Reshaping a minibinder against human beta-nerve growth factor

The starting design was a 71-residue minibinder made of two helices joined by a loop, and it could not be placed on its target with any confidence. That target was human beta-nerve growth factor, a secreted protein that supports the survival of sensory and sympathetic neurons.

Target sequence: SSSHPIFHRGEFSVCDSVSVWVGDKTTATDIKGKEVMVLGEVNINNSVFKQYFFETKCRDPNPVDSGCRGIDSKHWNSYCTTTHTFVKALTMDGKQAAWRFIRIDTACVCVLSRKAVRRA

Starting binder sequence: MQTAEELIKEYMEVLKEKQEAYDKVYRKKEYGSGDKSKEELEEELAKMRKEFLESQEEFVDKVAKLQEQNQ

Computed backbone of the complex, before any changes:
Amino acid sequence: SSSHPIFHRGEFSVCDSVSVWVGDKTTATDIKGKEVMVLGEVNINNSVFKQYFFETKCRDPNPVDSGCRGIDSKHWNSYCTTTHTFVKALTMDGKQAAWRFIRIDTACVCVLSRKAVRRA
Amino acid sequence: MQTAEELIKEYMEVLKEKQEAYDKVYRKKEYGSGDKSKEELEEELAKMRKEFLESQEEFVDKVAKLQEQNQ
Repeated sequence: SSSHPIFHRGEFSVCDSVSVWVGDKTTATDIKGKEVMVLGEVNINNSVFKQYFFETKCRDPNPVDSGCRGIDSKHWNSYCTTTHTFVKALTMDGKQAAWRFIRIDTACVCVLSRKAVRRA
Repeated sequence: MQTAEELIKEYMEVLKEKQEAYDKVYRKKEYGSGDKSKEELEEELAKMRKEFLESQEEFVDKVAKLQEQNQ
């Protein structure tokens, strides 16, 4: 996996992400928020099929101690969070396979909120 | 002529090759110094992801239908 932020020349990532091919997913949340079983490993004799998904998620919700990199921590709370999208996947509905939209991790973004300390 | 087992093995090799091709381009984007910009490489990666997932969708549908026919 990638362990270093983007670099040099004055540009830095506000949040660090990791992208992976996921071939061991067995459960997922569908578009209605319900947990469904994902059709994964299918054994026919010695052959194993895996259904793959491409996911991108945050490496760390707090790349620096105060949250997102490059945010004025005096005035803002911040953290990095993984966002989601829905993709078509073959799932199990009882003993029958069915296509459903399932939630997968798709990006990492910084979320800001105002600090309550300023209320004084 | 072709059994379900043979079809699965054949397709799993295709998927593996596509993943390896993807990883090669991904590394070029992250660590390489080539002629293509990071934006051009990211566009290429997006196309490869789409094509991989579309191929998988078609194959998975075939496998599911074959399993239902045998039950």

All structures and binding changes described here are a computer model's predictions, not laboratory observations. Each step made a pair of replacements in the best design so far and compared the result with it.

Step 1 introduced E5Y in the binder's first helix and R49W in its second, and the result scored as poorly as the start. Two charged side chains became aromatic rings, which can bury a broad surface, but the binder still had no dependable position on the target.

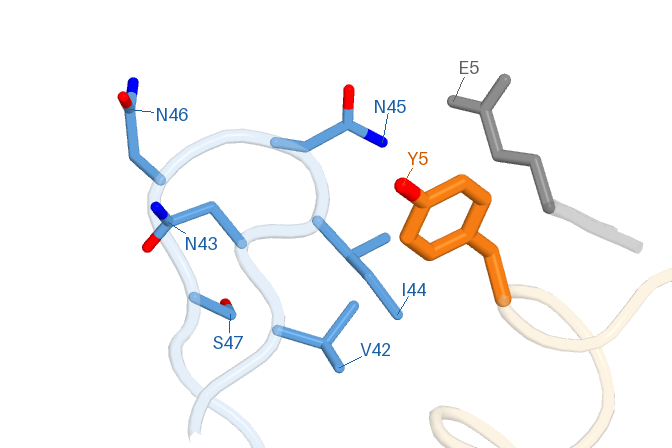
E5Y is shown with target residues V42 through S47, with the old side chain in gray, the new one in orange and the target's residues in blue. In every panel, a dashed line is a polar contact in that particular model; the discussion ignores those that don't recur across predictions.

Step 2 tried K9S and Q56S, which were expected neither to help nor to hurt. Shortening a long polar side chain on each helix to serine left the placement just as uncertain, and the starting design was retained.

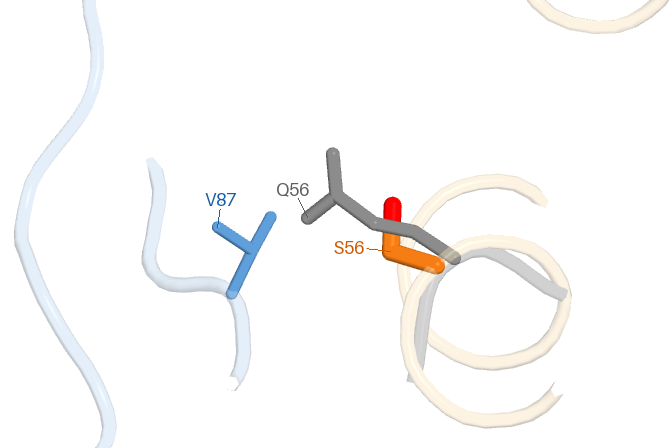
Q56S is shown with target V87, with the old binder superimposed on the new pose.

Step 3 paired R49W with E57F, and the calculation favored this no more than the start. The second helix now carried two extra aromatic rings, yet the added hydrophobic surface did not define a binding site.

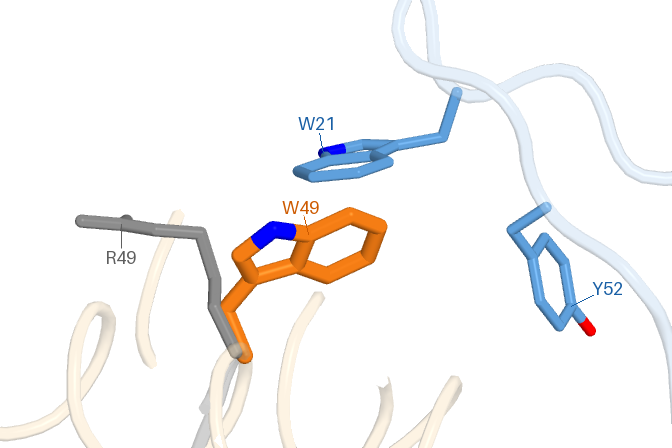
R49W is shown with target W21 and Y52, with the old binder overlaid on the new pose.

In step 4, D23V and Q67M left predicted binding as poor as before. Each helix exchanged a polar residue for a nonpolar one, and no reliable interface emerged.

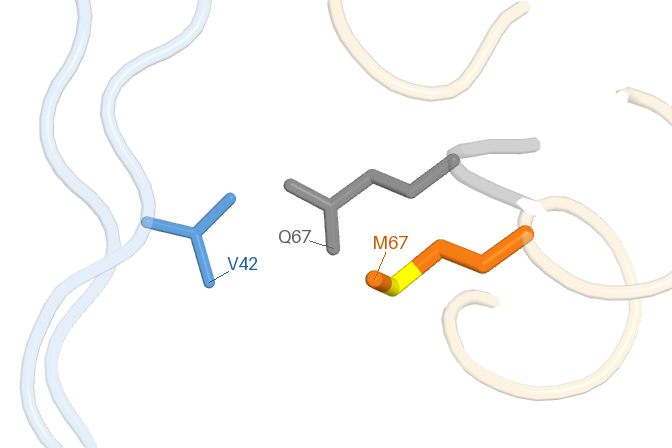
Q67M is shown with target V42.

Step 5 made E57K and V60I, both in the second helix, and scored level with the start. One replacement reversed a charge and the other added a carbon to a branched side chain, but together they did not settle the binder on the target.

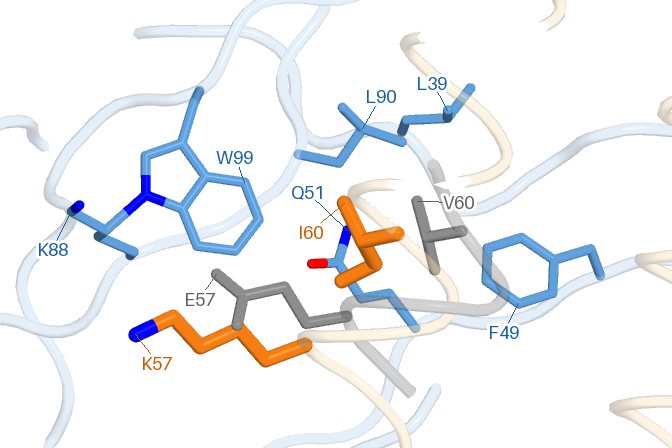
V60I and E57K are shown with target residues including F49, Q51, K88 and W99.

Step 6 combined Y22F with E57R and was again predicted to make no difference. Removing a hydroxyl from the first helix and placing a positive charge on the second produced no contacts that could be trusted.

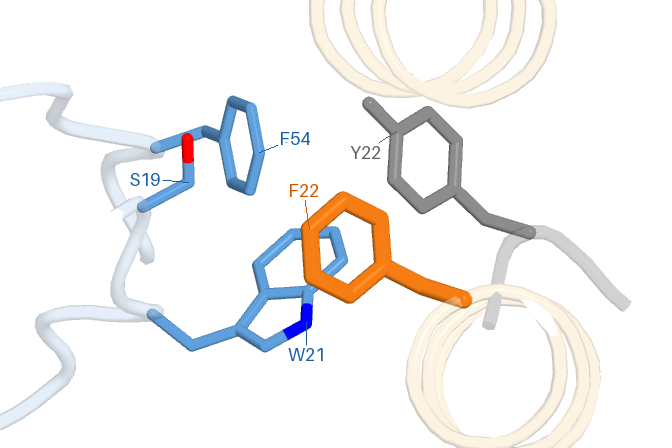
Y22F is shown with target S19, W21 and F54.

Step 7 introduced I8V and F52V, and it scored neither above nor below the start. Both hydrophobic side chains became smaller, the binder's position stayed unresolved, and the original sequence remained the best design so far.

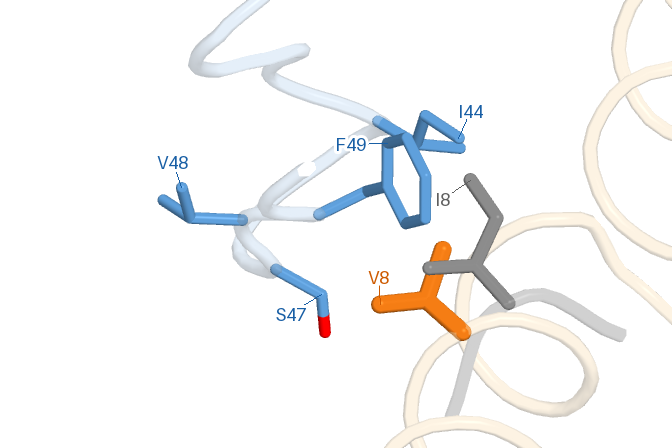
I8V is shown with target I44, S47, V48 and F49.

Step 8 tried G32A in the loop and L53Y in the second helix, and the pair was predicted to boost binding greatly. The binder now had a well-defined position. Its Y53 lay against target F53 and V87 and formed a hydrogen bond to the backbone of target F54, while its A32 rested on target H8.

Tyrosine offers a ring for packing and a hydroxyl for hydrogen bonding, a combination that leucine lacks and that plausibly suited a hydrophobic strand with an available backbone group. Alanine may also have made the loop less flexible than glycine did. This step could not separate the two effects, and both replacements were carried forward.

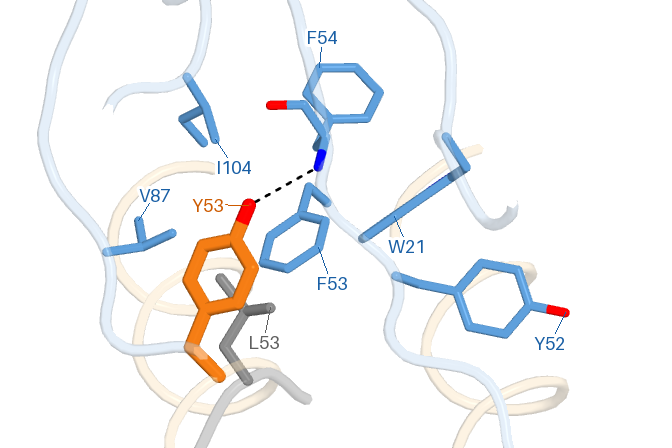
L53Y is shown with target residues including F53, F54 and V87.

Step 9 made Q19M and Q67N, and it scored about the same as the best design so far. Binder Q19 had touched target W21, and methionine reached target Y52 as well. At binder position 67, asparagine kept glutamine's contact with target I44. Elsewhere, binder I8 lost its contact with target F49, so gains and losses may have offset each other. Neither replacement was kept.

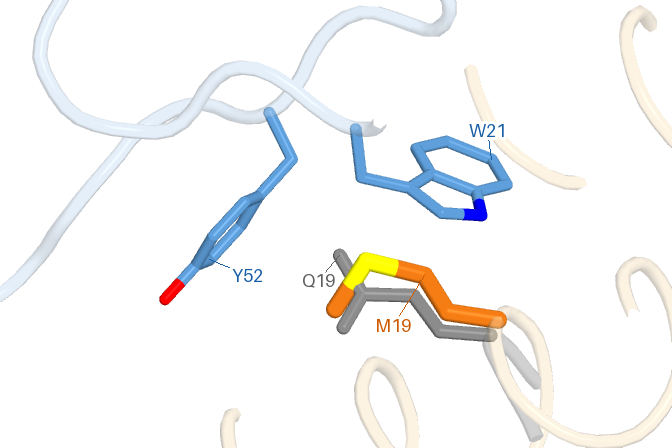
Q19M is shown with target W21 and Y52.

In step 10, V60I and V63I were expected to help slightly. Binder V60 had sat against target F49, L90 and W99, and isoleucine kept F49 and W99 while trading L90 for Q51. Binder V63 had made no consistent contact, whereas I63 reached target I44. A little extra hydrocarbon probably fitted this largely nonpolar surface more closely, and the variant became the best design so far.

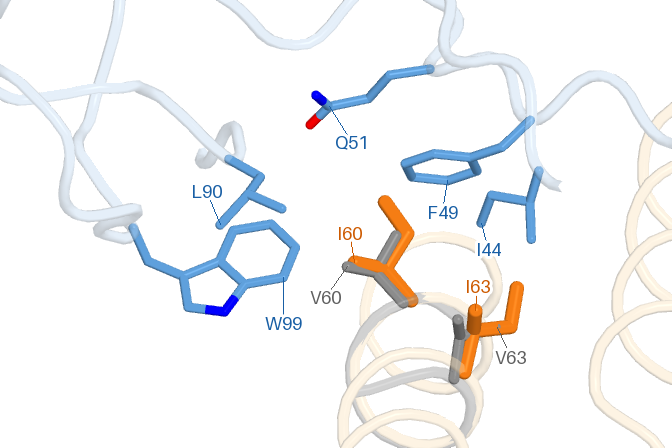
V60I and V63I are shown with target I44, F49, Q51, L90 and W99.

Step 11 paired Y26Q with E57K, and the calculation clearly favored it. Binder Y26 had packed against target S19 and F54 and hydrogen-bonded to S19, but glutamine only grazed them. Binder E57 had contacted target W99 and formed a salt bridge with target K88, while lysine kept only the contact with W99. These losses did not explain the improvement.

Both replacements were carried forward. The design now included E57K and V60I, which together had achieved nothing in step 5, suggesting that replacements are hard to judge until a binder has a settled position.

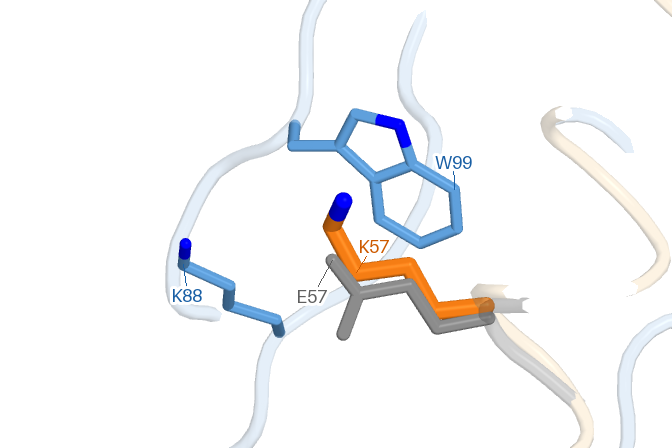
E57K is shown with target K88 and W99.

Step 12 introduced S55A and Q67N, with essentially no change in predicted binding. Binder position 55 had no lasting contact with the target as either serine or alanine. Binder N67 stayed against target I44 and added packing and a hydrogen bond with target N45, but binder Y11 and M12 lost their packing against target K50 and Y52, respectively. The new hydrogen bond came with no net advantage, and the pair was set aside.

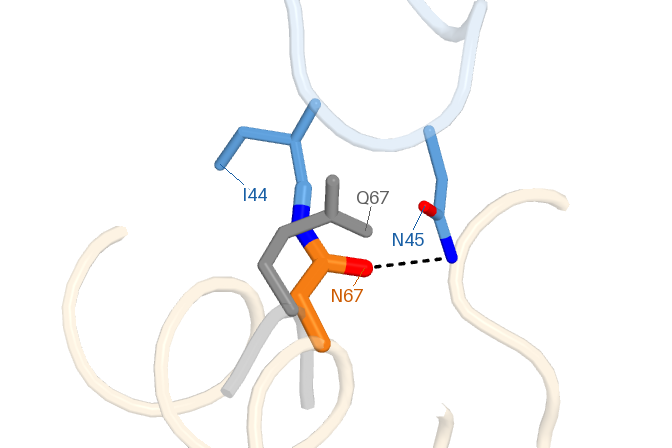
Q67N is shown with target I44 and N45.

Step 13 tried E30K with Q67N and scored roughly level with the best design so far. Binder E30 had only brushed target H8 and binder Q67 had touched target I44, and neither new residue held a steady contact. On the first helix, binder E5 gained hydrogen bonds to target N45 and S47, and binder K9 met target S47, while binder Y11 lost its hold on target F49 and K50. The contacts seemed to have been redistributed without benefit, and neither replacement was adopted.

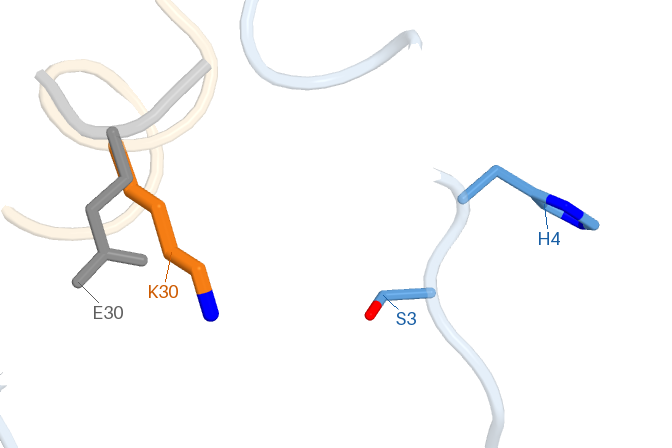
E30K is shown with target S3 and H4.

Step 14 made Y53F and K57Y, which were predicted to diminish binding. Without the hydroxyl, binder residue 53 lost its hydrogen bond to the backbone of target F54, and its ring contacted target W21, F53 and F54 instead of F53 and V87. Binder Y57 kept the contact with target W99 and added packing and a hydrogen bond with target K88.

Contacts also shifted elsewhere, with binder R49 meeting target F54 and binder Y11 leaving target F49 and K50. The missing hydrogen bond from binder position 53 was a plausible cause of the decline, although K57Y could have contributed. The pair was dropped.

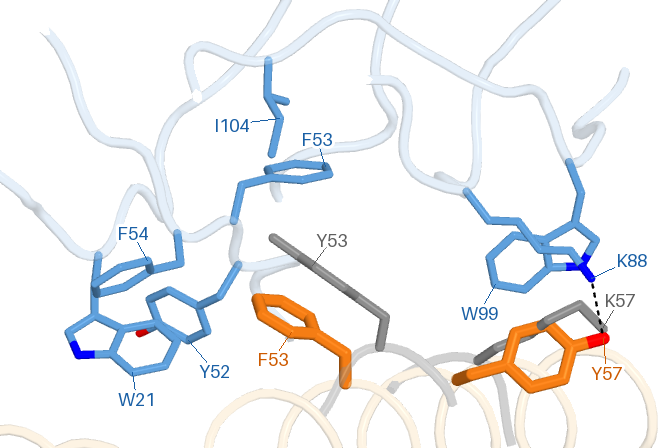
Y53F and K57Y are shown with target residues including W21, F53, F54, K88 and W99.

In step 15, Q19M and A32G were neither favored nor disfavored to any real degree. Binder M19 again added target Y52 to the existing contact with target W21. Binder A32, which by now lay against target R9 and hydrogen-bonded to it through its own backbone, gave way to a glycine with no regular partner. Binder Y11 also lost its contacts, while binder L15 picked up target F49.

Since restoring glycine appeared to cost little, L53Y was probably the more important replacement in step 8, though the accompanying Q19M left room for doubt. The best design so far stayed unchanged.

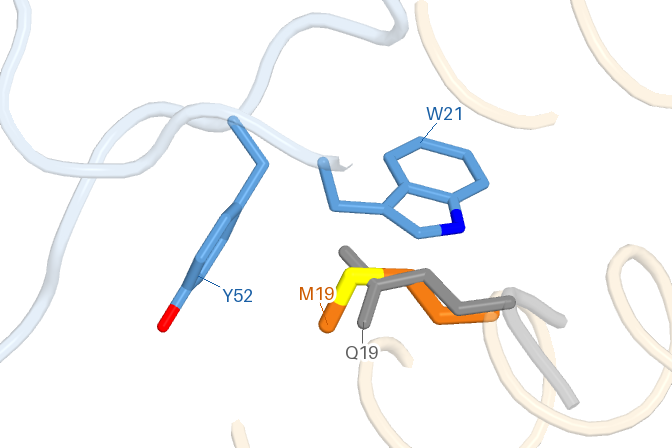
Q19M is shown alongside target W21 and Y52.

Step 16 combined Y22I with Q56W, and it scored far below the best design so far. Binder Y22 had lain against target W21 and F54, while binder Q56 had packed against target Q51 and Y52 and hydrogen-bonded to the latter's backbone. After the replacements, the binder could no longer be placed reliably. Tryptophan may have been too bulky for glutamine's site, and isoleucine may have been a poor substitute for a flat ring among aromatic neighbors. Either or both could have been responsible, and both were discarded.

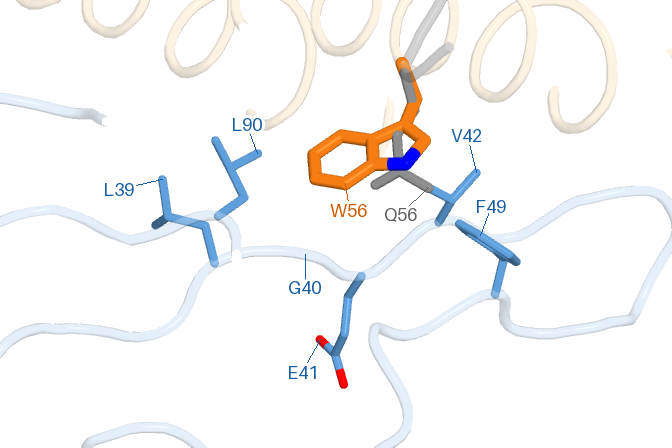
Q56W is shown with target residues including L39, V42, F49 and L90, with the old binder superimposed on the new pose.

Step 17 introduced A32W and F52Y, and the pair was expected to hurt, though with some uncertainty. Where binder A32 had engaged target R9, tryptophan lay against both H8 and R9 of the target and made its hydrogen bond to H8 instead. Binder residue 52 contacted target W21 and Y52 whether it was phenylalanine or tyrosine. The added hydroxyl gained no hydrogen bond to the target and may have been costly to bury, but the contacts gave no clear explanation. Neither replacement was kept.

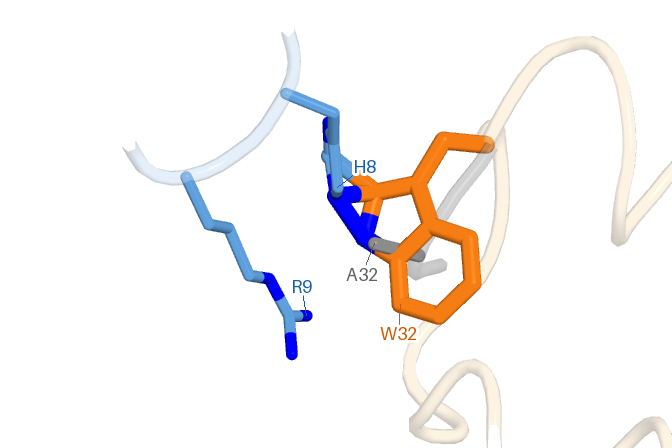
A32W is shown with target H8 and R9.

Step 18 tried I8K and Y22F, and the calculation disfavored them. Binder I8 had nestled among target I44, S47 and F49. Lysine touched and hydrogen-bonded to S47 but lost both hydrophobic partners. Binder F22 retained tyrosine's contacts with target W21 and F54, so the charged residue at a nonpolar patch was the likelier cause. New contacts from binder Y31 to target S3 and H4 evidently did not compensate, and the pair was rejected.

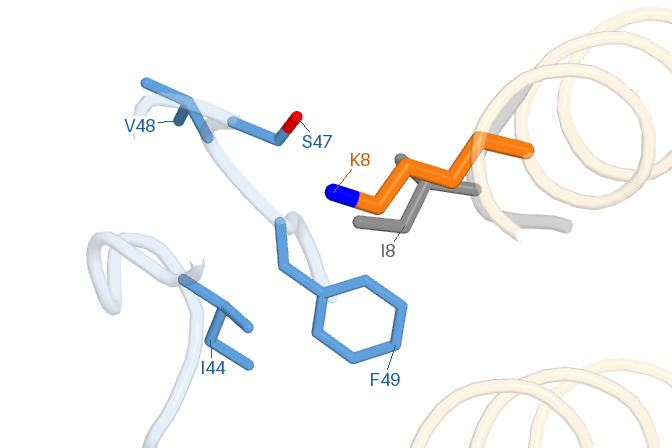
I8K is shown with target I44, S47, V48 and F49.

Step 19 paired I8Q with K57F and was predicted to diminish binding. In place of isoleucine's packing, binder Q8 made only glancing contact with target I44, S47, V48 and F49. Binder F57 added target K88 to lysine's contact with target W99, while binder D61 lost its hydrogen bond to that tryptophan and binder M12 left target Y52.

As in step 18, a polar residue at binder position 8 accompanied a decline, but so had an aromatic residue at position 57 in step 14, so the cause remained open. Neither replacement was carried forward.

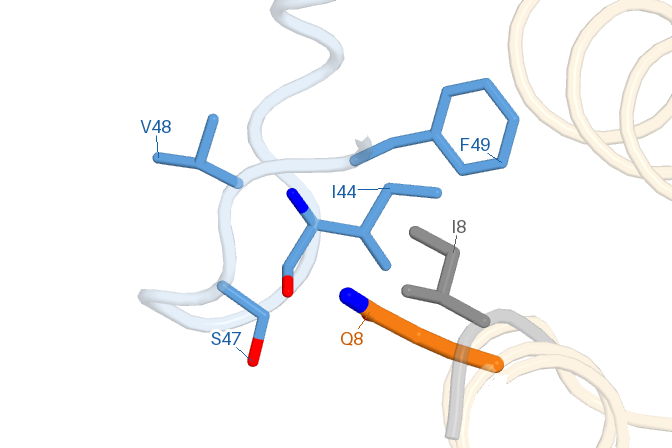
I8Q is shown with target I44, S47, V48 and F49.

The best design overall was the one from step 11, carrying Y26Q, G32A, L53Y, E57K, V60I and V63I. It scored far above the start and had a confidently predicted interface.

Final binder sequence: MQTAEELIKEYMEVLKEKQEAYDKVQRKKEYASGDKSKEELEEELAKMRKEFYESQKEFIDKIAKLQEQNQ

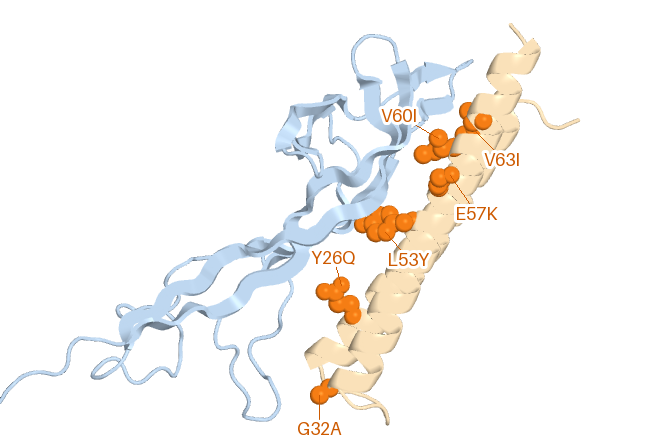
The whole final complex is shown with the target in pale blue, the binder in pale orange and the side chains that differ from the start as orange spheres.

The predictions favored a binder that covered the target's aromatic and aliphatic strand residues with side chains of similar character. Binder I8, I60 and I63 gathered around target F49, with I8 also reaching target I44 and I60 reaching target W99, and isoleucine appeared to suit this patch. The rings of binder Y22 and F52 both met target W21 and extended to target F54 and Y52, respectively.

The favored interface also had side chains that combined packing with hydrogen bonds to the target's backbone: binder Y53 to target F54, binder Q56 to target Y52, and binder Y11 to target K50. Tyrosine at 53 and glutamine at 56 seemed most worth preserving, since the contacts of binder Y11 also disappeared in variants that scored about the same. Further polar links joined binder D23 to target W21, binder D61 to target W99 and binder K38 to target E11. Lysine served at binder position 57 without any salt bridge to target K88.

With the caution that every replacement was tested in a pair, the predictions argued against a polar or charged residue at binder position 8, removal of the hydroxyl at 53 together with an aromatic ring at 57, and especially loss of the ring at 22 together with added bulk at 56. Extra contacts at the edges of the interface brought no evident reward. What the calculation favored was close hydrophobic packing along the target's strands, supported by hydrogen bonds to its backbone.